Substitutions in a helical minibinder against elongation factor 1 epsilon-1

Target, eukaryotic translation elongation factor 1 epsilon-1 from placental mammals: MAAAAELSLLEKSLGLSKGNKYSAQGERQIPVLQTNNGPSLTGLTTIAAHLVKQANKEYLLGSTAEEKAIVQQWLEYRVTQVDGHSSKNDIHTLLKDLNSYLEDKVYLTGYNFTLADILLYYGLHRFIVDLTVQEKEKYLNVSRWFCHIQHYPGIRQHLSSVVFIKNRLYTNSH

Starting binder, 66 residues: SGEEEAEIQAEIEELRDAIQLTRDFIRRQRRKARRKGGRERAHALQAIKNLQEVLAYLKRELRKLQ

The predicted pose of the binder on its target:
Amino acid sequence: MAAAAELSLLEKSLGLSKGNKYSAQGERQIPVLQTNNGPSLTGLTTIAAHLVKQANKEYLLGSTAEEKAIVQQWLEYRVTQVDGHSSKNDIHTLLKDLNSYLEDKVYLTGYNFTLADILLYYGLHRFIVDLTVQEKEKYLNVSRWFCHIQHYPGIRQHLSSVVFIKNRLYTNSH
Amino acid sequence: SGEEEAEIQAEIEELRDAIQLTRDFIRRQRRKARRKGGRERAHALQAIKNLQEVLAYLKRELRKLQ
């Protein structure tokens, strides 16, 4: 998903009514947002944090200093490990590590839904949609988390829903 | 219309998937809480509490469609 399209999706998930205009910078098409009374904002993470504050939902950046640090780590993980320059061959290593991390966590920070969950869900969607049933079973904790986030209020929107339980795929044929 | 009913039925099944995965995860955390002590048990118990809230939410969304 192009960065400008994802940021528009994030605006809607946050309840922002006016769309911003985003430009792209350089070969990697890094998003840029021109603010009304300040410097331009560059990068998915910086712009997303700005949108969260604009929506008056700053709790999505974390409530404690520890949660804020964890959110920031996952936002950087999204940009450095999930986006653009990563090969498809590395996605299964990423999913294995994420699956281990989520073994005892409801959300990426543990117990609270944050911007990290939103942006990682959007960043992983193109990979999760293409998983086989066997791969979804292998990454069971990722599957549970992703399935939960795709049903979280206002998050999935027009994105395709991913099917996780294989028995449902065949029961409707009868 | 038949197309609208098919879309609603698909959403119902997707919510049932989410509910089942959430229940399965609760079950796994309950097993962990019985086997572990200390911080691991405390984390499992807190995860169960949060997952019960998620489950309640998903069930409410399902009821809106039924």

The binder starts with two helices against the target. The first spans from target E103 and D104, past R144 and H151, to I165 and R168. The second lies against target V106, Y111, H148 and P153. All structures and binding outcomes here are computational estimates, and none has been measured. Every substitution is in the binder, and each variant is compared with the parent, the best design so far.

E14Y with Q46W is predicted to weaken binding greatly. In the parent, binder E14 hydrogen-bonds to target H151 and S161, and Q46 rests on target Y111. The variant cannot be placed reliably, so neither bulky ring can be singled out.

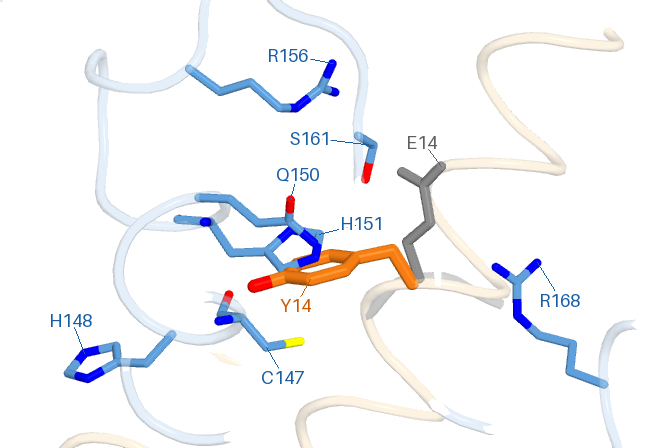
E14Y laid onto the parent's pose near target H151, R156 and S161, with the old side chain gray, the new one orange and the target's residues blue. Throughout, dashed lines are the polar contacts of just the one model drawn; only those that persist from model to model count as bonds in the text.

Introducing T22L and L51F lowers the predicted affinity. Position 22 only grazes target R144 before and after. Binder L51 touches target V106, and F51 adds K105 and R144, while binder F25 loses K105. The new ring may compete with its neighbor for that surface.

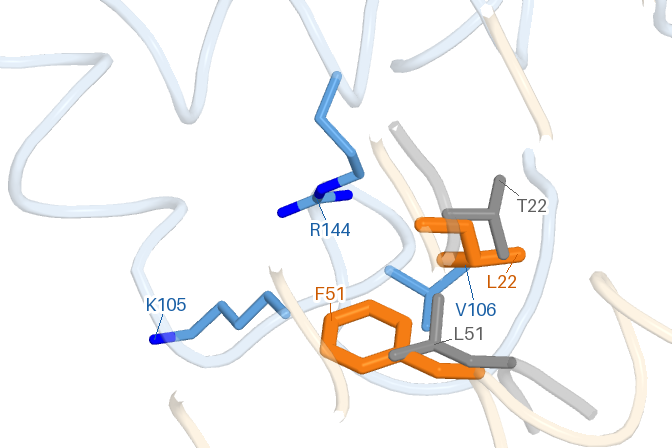
L51F and T22L with target K105, V106 and R144.

E14D with L21A probably makes a much worse binder. No dependable pose emerges. Aspartate shortens the acid that reaches target H151 and S161, and alanine removes most of a side chain seated on target R144, C147 and F164. Losing that central nonpolar packing is a plausible cause.

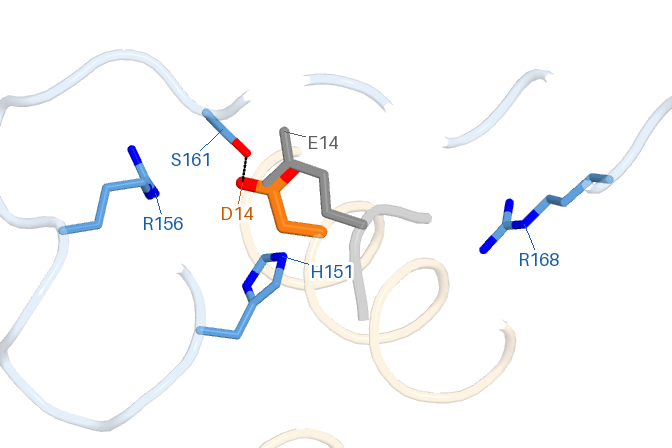
E14D beside target H151, R156 and S161.

For binding to the target, D17W with Q46M is computed to be harmful. W17 trades a salt bridge with target R168 for packing on C147 and F164, keeping I165, and M46 nearly leaves target Y111. The binder shifts and its L21 loses target F164, so the tryptophan may displace existing packing.

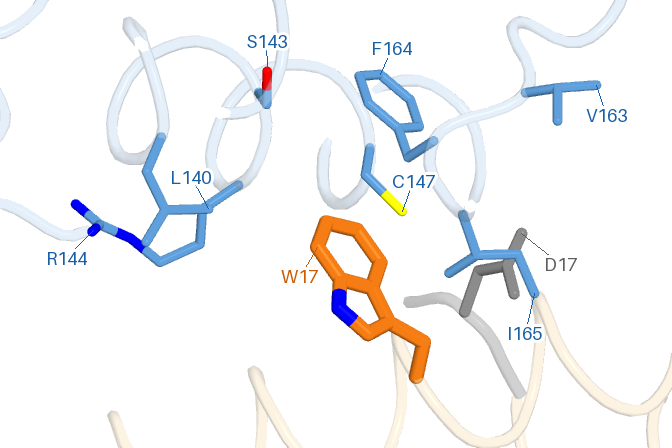
D17W among target C147, F164 and I165.

The H43W and Y57W variant is classed as affinity-reducing in the model. W43 turns a glancing contact into packing on target D104 and Y111. W57 lies on target H151 and P153 but lacks tyrosine's hydrogen bond to the H151 backbone, a loss the larger rings may not repay.

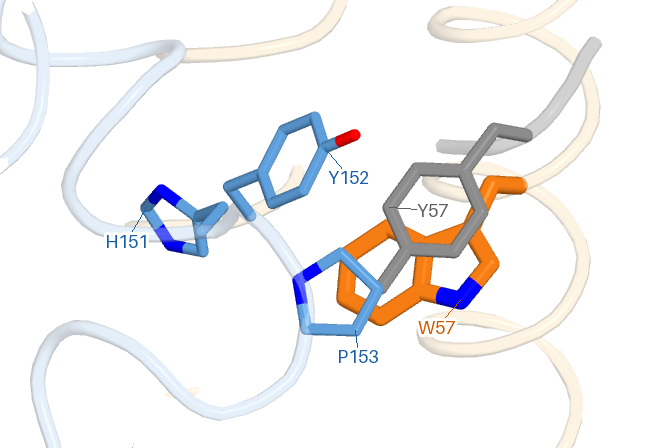
Y57W against target H151, Y152 and P153.

E13P, Q29W and Q46T together are predicted to weaken binding. P13 gives up the salt bridge with target R168, and proline also tends to strain a helix. W29 exchanges a hydrogen bond to the target E103 backbone for packing on K105, V106 and Y111, while T46 leaves Y111. The binder moves and its K32 loses target D104, leaving several possible causes.

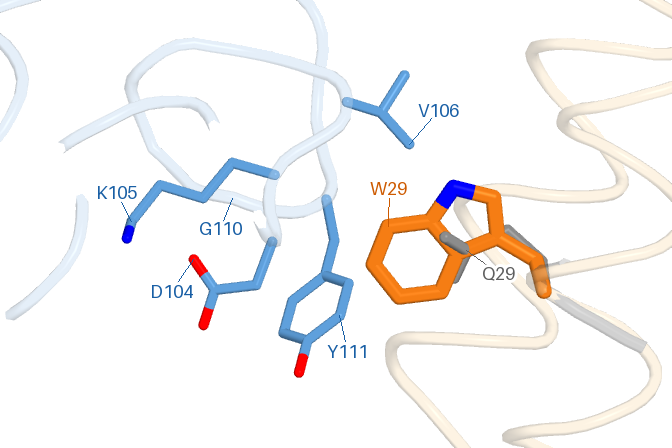
Q29W near target K105, V106 and Y111, with the old binder laid onto the new pose.

Introducing N50E and L58Q keeps the predicted affinity about level. E50 still touches target Y111, though without asparagine's hydrogen bond to its backbone. Q58 drops leucine's contact with target H151 and only brushes H148. Neither lost contact seems essential, and the parent stays.

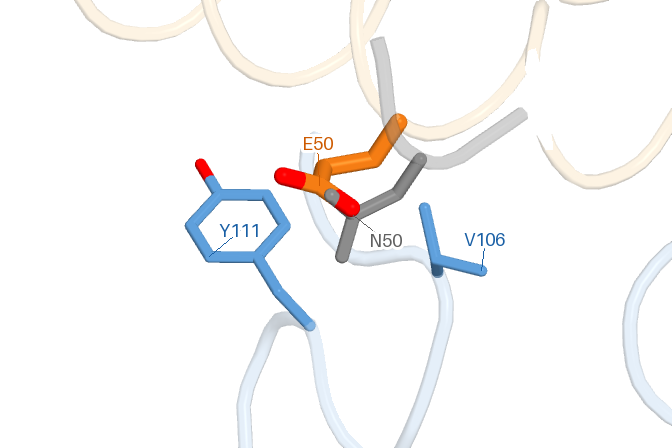
N50E beside target V106 and Y111.

A18W with H43Y probably makes a much worse binder. Binder A18 sits against target H151, whereas H43 hardly reaches Y111. Tryptophan may not fit the space alanine occupies, but with no trustworthy pose this is only an inference.

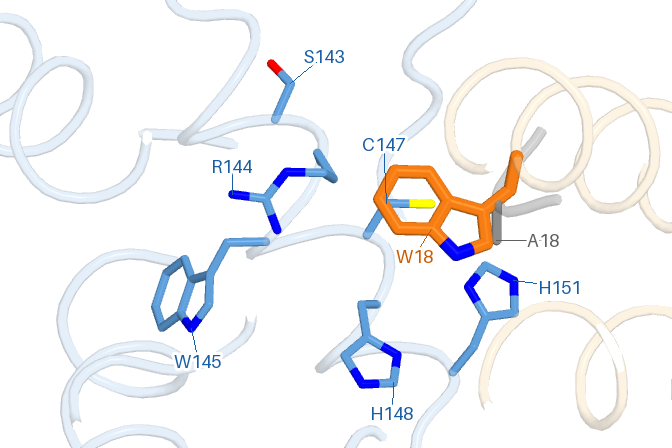
A18W near target C147, H148 and H151.

For binding, E13D, E14K and L15M together are modelled as very harmful. The parent uses these positions to hold target R168, S161 and H151, and the variant finds no reliable placement. Reversing the charge at 14, near target R156, is one suspect among three changes.

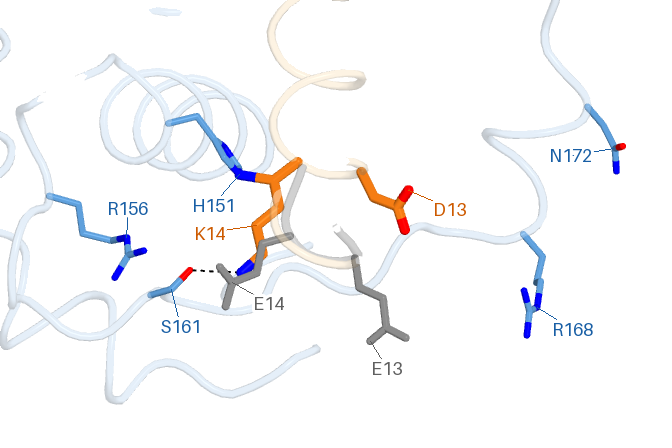
E14K and E13D near target H151, R156, S161 and R168.

The E13L and R23Q variant is classed as affinity-enhancing in the model. L13 still lies against target R168, although the salt bridge is gone, and position 23 has no lasting contact either way. Leucine's preference for helices may help, but the contacts do not explain the gain. This variant becomes the parent.

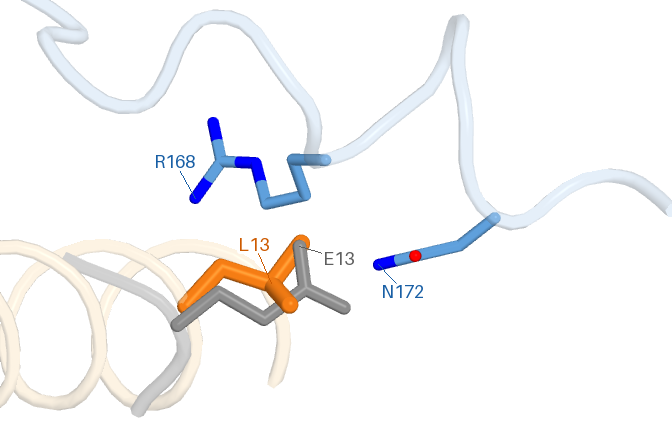
E13L beside target R168 and N172.

D17Y with Q46M is predicted to leave binding much as it is. Y17 replaces the salt bridge to target R168 with packing on F164, keeping I165, and M46 stays on target Y111. As the binder shifts, its E14 swaps target S161 for the F164 and I165 backbone, and its A18 and Q20 lose contacts. Gains and losses appear to cancel, and the parent stays.

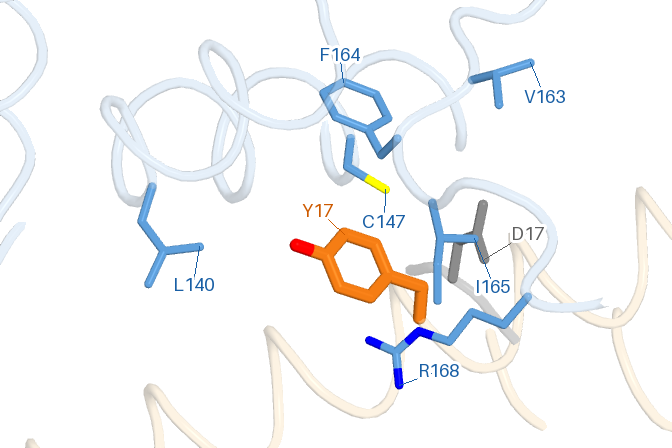
D17Y among target F164, I165 and R168.

Introducing L15N, L51K and L58I sharply lowers the predicted affinity. The parent's three leucines cover target H151 and V106, and no convincing pose survives their replacement. A charged lysine against nonpolar V106 could be costly, as could the weaker helix formers asparagine and isoleucine.

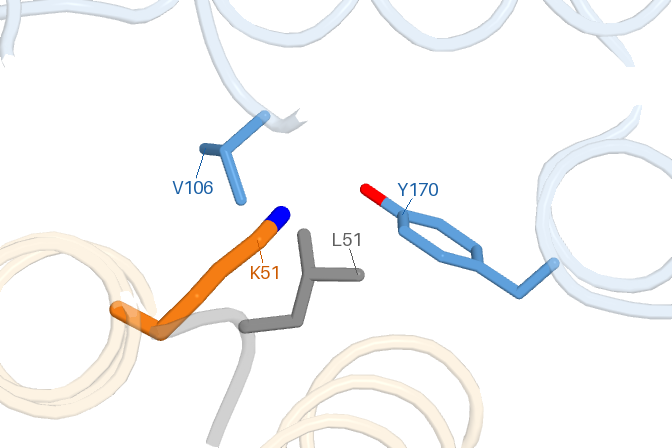
L51K near target V106 and Y170.

D17M with Q46W probably makes a worse binder. M17 lies on target F164 and I165 without the R168 salt bridge, and W46 keeps target Y111. Binder L13, A18 and Q20 lose their packing, while E14 and F25 gain some. This resembles the neutral D17Y and Q46M variant, so the contacts leave the difference unclear.

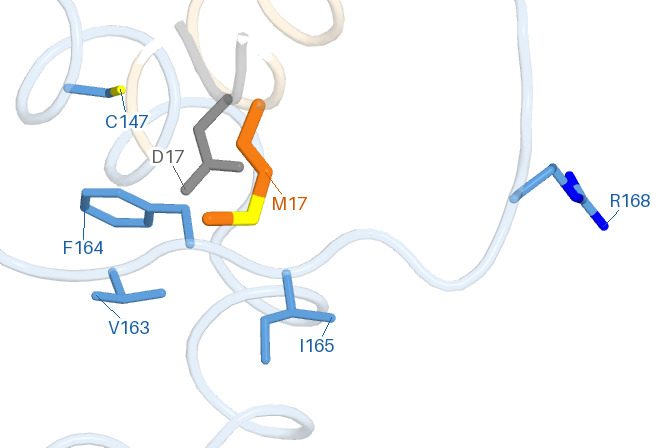
D17M near target F164, I165 and R168.

For binding, E14M, F25I and Y57W together are computed to be very harmful. M14 keeps a backbone hydrogen bond with target H151 but loses the bond to S161. I25 retains target R144 and picks up L140 while leaving E103 and D104, and binder Q29 also lets go of E103. W57 adds target H148 and Y152 to P153. The extra packing apparently cannot offset the lost polar bonds and the smaller side chain at 25.

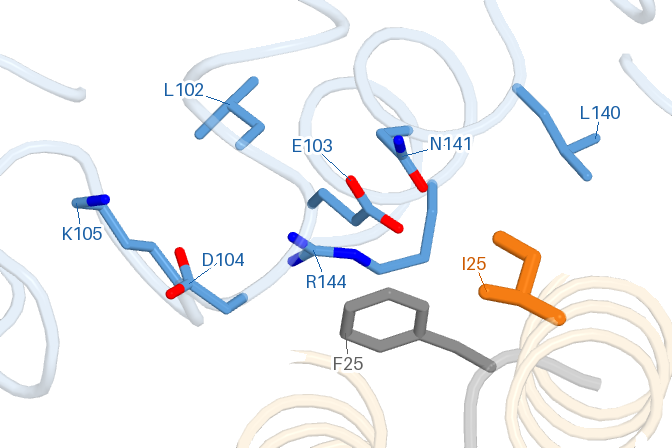
F25I near target E103, D104, L140 and R144.

The E11K and L51M variant is classed as affinity-enhancing in the model. Position 11 makes no persistent contact in either form. M51 keeps target V106 and extends to R144, perhaps because a flexible chain adapts well there. Binder E14 and Q29 gain packing while A18, F25 and L58 lose some, so the source of the gain is uncertain. Both substitutions pass into the new parent.

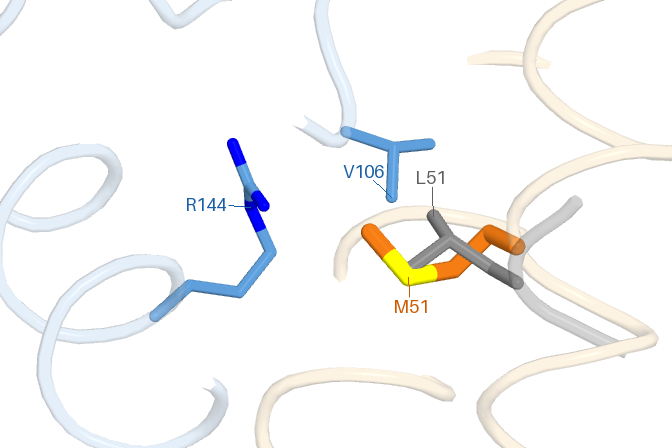
L51M with target V106 and R144.

E14I with D17L is predicted to weaken binding greatly. In this parent, binder E14 hydrogen-bonds to target H151 and S161 and forms a salt bridge with R156, while D17 touches target I165. The variant has no credible pose. Isoleucine cannot make E14's side-chain bonds, which suggests this polar patch wants an acid, though D17L may contribute.

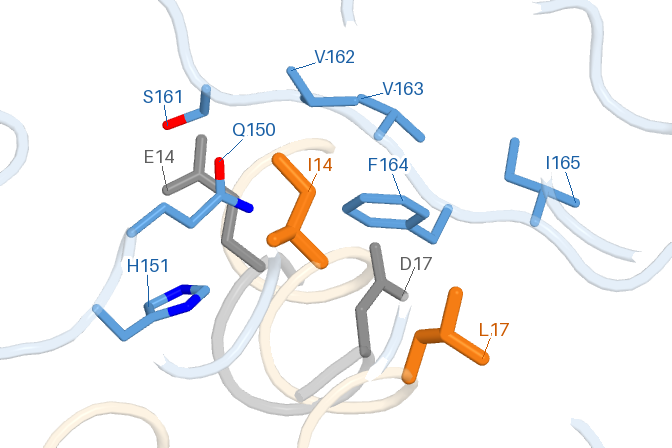
E14I and D17L near target H151, S161 and I165.

Introducing R28H, M51L and K59Q raises the predicted affinity. Binder R28 hydrogen-bonds to target N141 but sits near the like charge of R144. H28 instead bonds to target D104 and packs on Y170, plausibly relieving that repulsion. L51 returns to touching only target V106, and position 59 stays off the interface. The binder resettles, with D17 moving from target I165 to K166 and A18 regaining H151. All three substitutions carry forward, with the credit undivided.

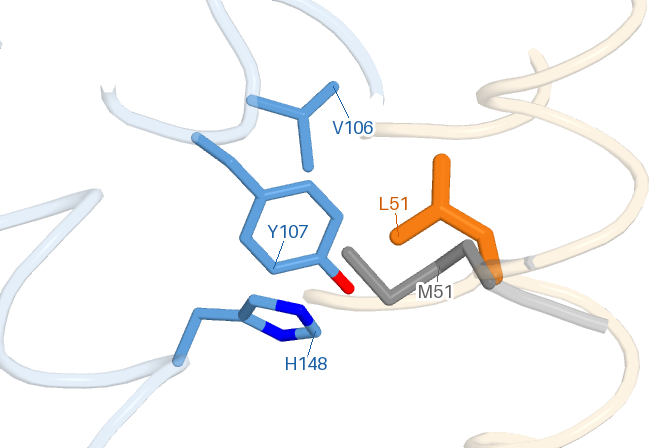
M51L near target V106, Y107 and H148, with the old binder laid onto the new pose.

E14D with D24Y is probably a neutral change for binding. D14 keeps the hydrogen bond and packing with target H151 but loses S161. Y24 stays on target Y170 and adds packing and a hydrogen bond with R144, which may compensate. The parent stays. Aspartate's tolerance here points toward L21A in the earlier E14D variant, although the parents differ.

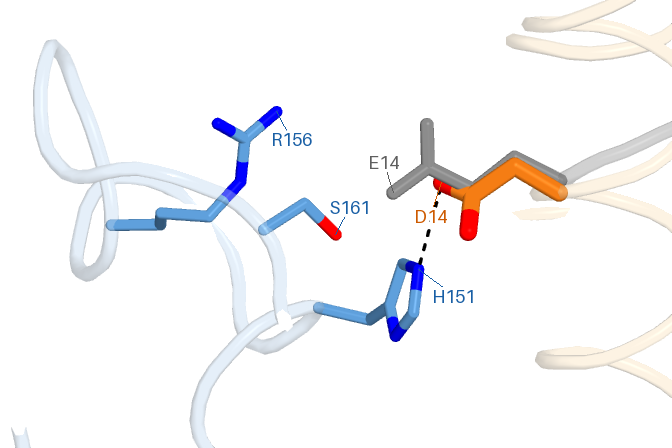
E14D with target H151, R156 and S161.

For binding, K11Y with K32R is modelled as very harmful. Y11 just reaches target H151, and R32 replaces a faint contact with target D104 by a salt bridge to E103. The binder shifts, its D17 loses target K166, and its L21 trades target H148 and Y170 for F164. Disturbing that central packing may outweigh the new charge pair.

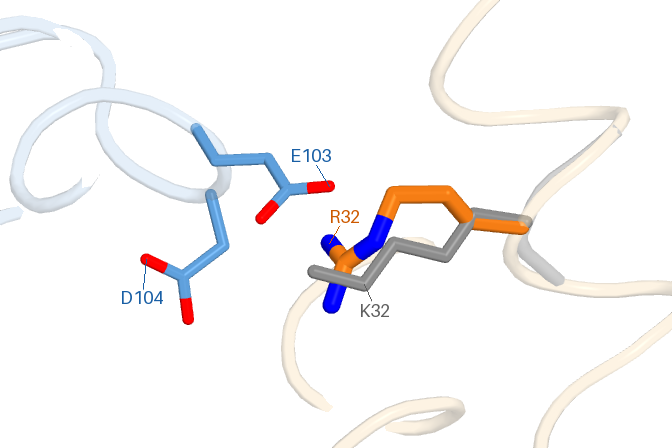
K32R near target E103 and D104, with the old binder laid onto the new pose.

The best design carries E11K, E13L, R23Q, R28H and K59Q, with leucine restored at 51. It is predicted to bind far better than the start, through a confidently modelled interface.

Final binder: SGEEEAEIQAKILELRDAIQLTQDFIRHQRRKARRKGGRERAHALQAIKNLQEVLAYLQRELRKLQ

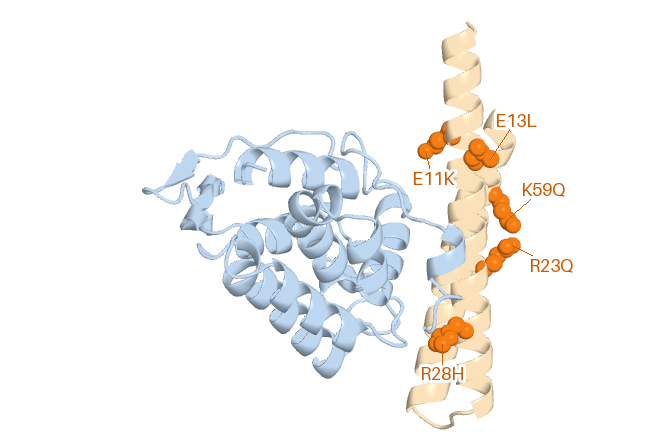
The whole final complex, with the target pale blue, the binder pale orange and side chains that differ from the start as orange spheres.

The predictions favor a nonpolar core on the first helix, with binder L21 against target R144, C147, H148, L169 and Y170, and aromatic F25 against V106, R144, H148 and Y170. They also favor an acid at binder 14 to bond with target H151, and a small residue at 18. At 28, the best design has histidine bonded to target D104 in place of an arginine close to R144.

On the second helix, the models favor leucine or methionine at binder 51 on target V106, and tyrosine at 57 on target P153. Binder V54 covers target H148 and Y152, while H43, Q46, A47 and N50 surround target Y111, and R39 pairs with target E66.

The predictions argue against removing the acid at 14, shrinking 21 or 25, and putting a charge or a ring at 51. Every variant that adds a tryptophan fares worse, even where it gains contacts. Since all substitutions come in groups, these preferences for individual positions remain inferences.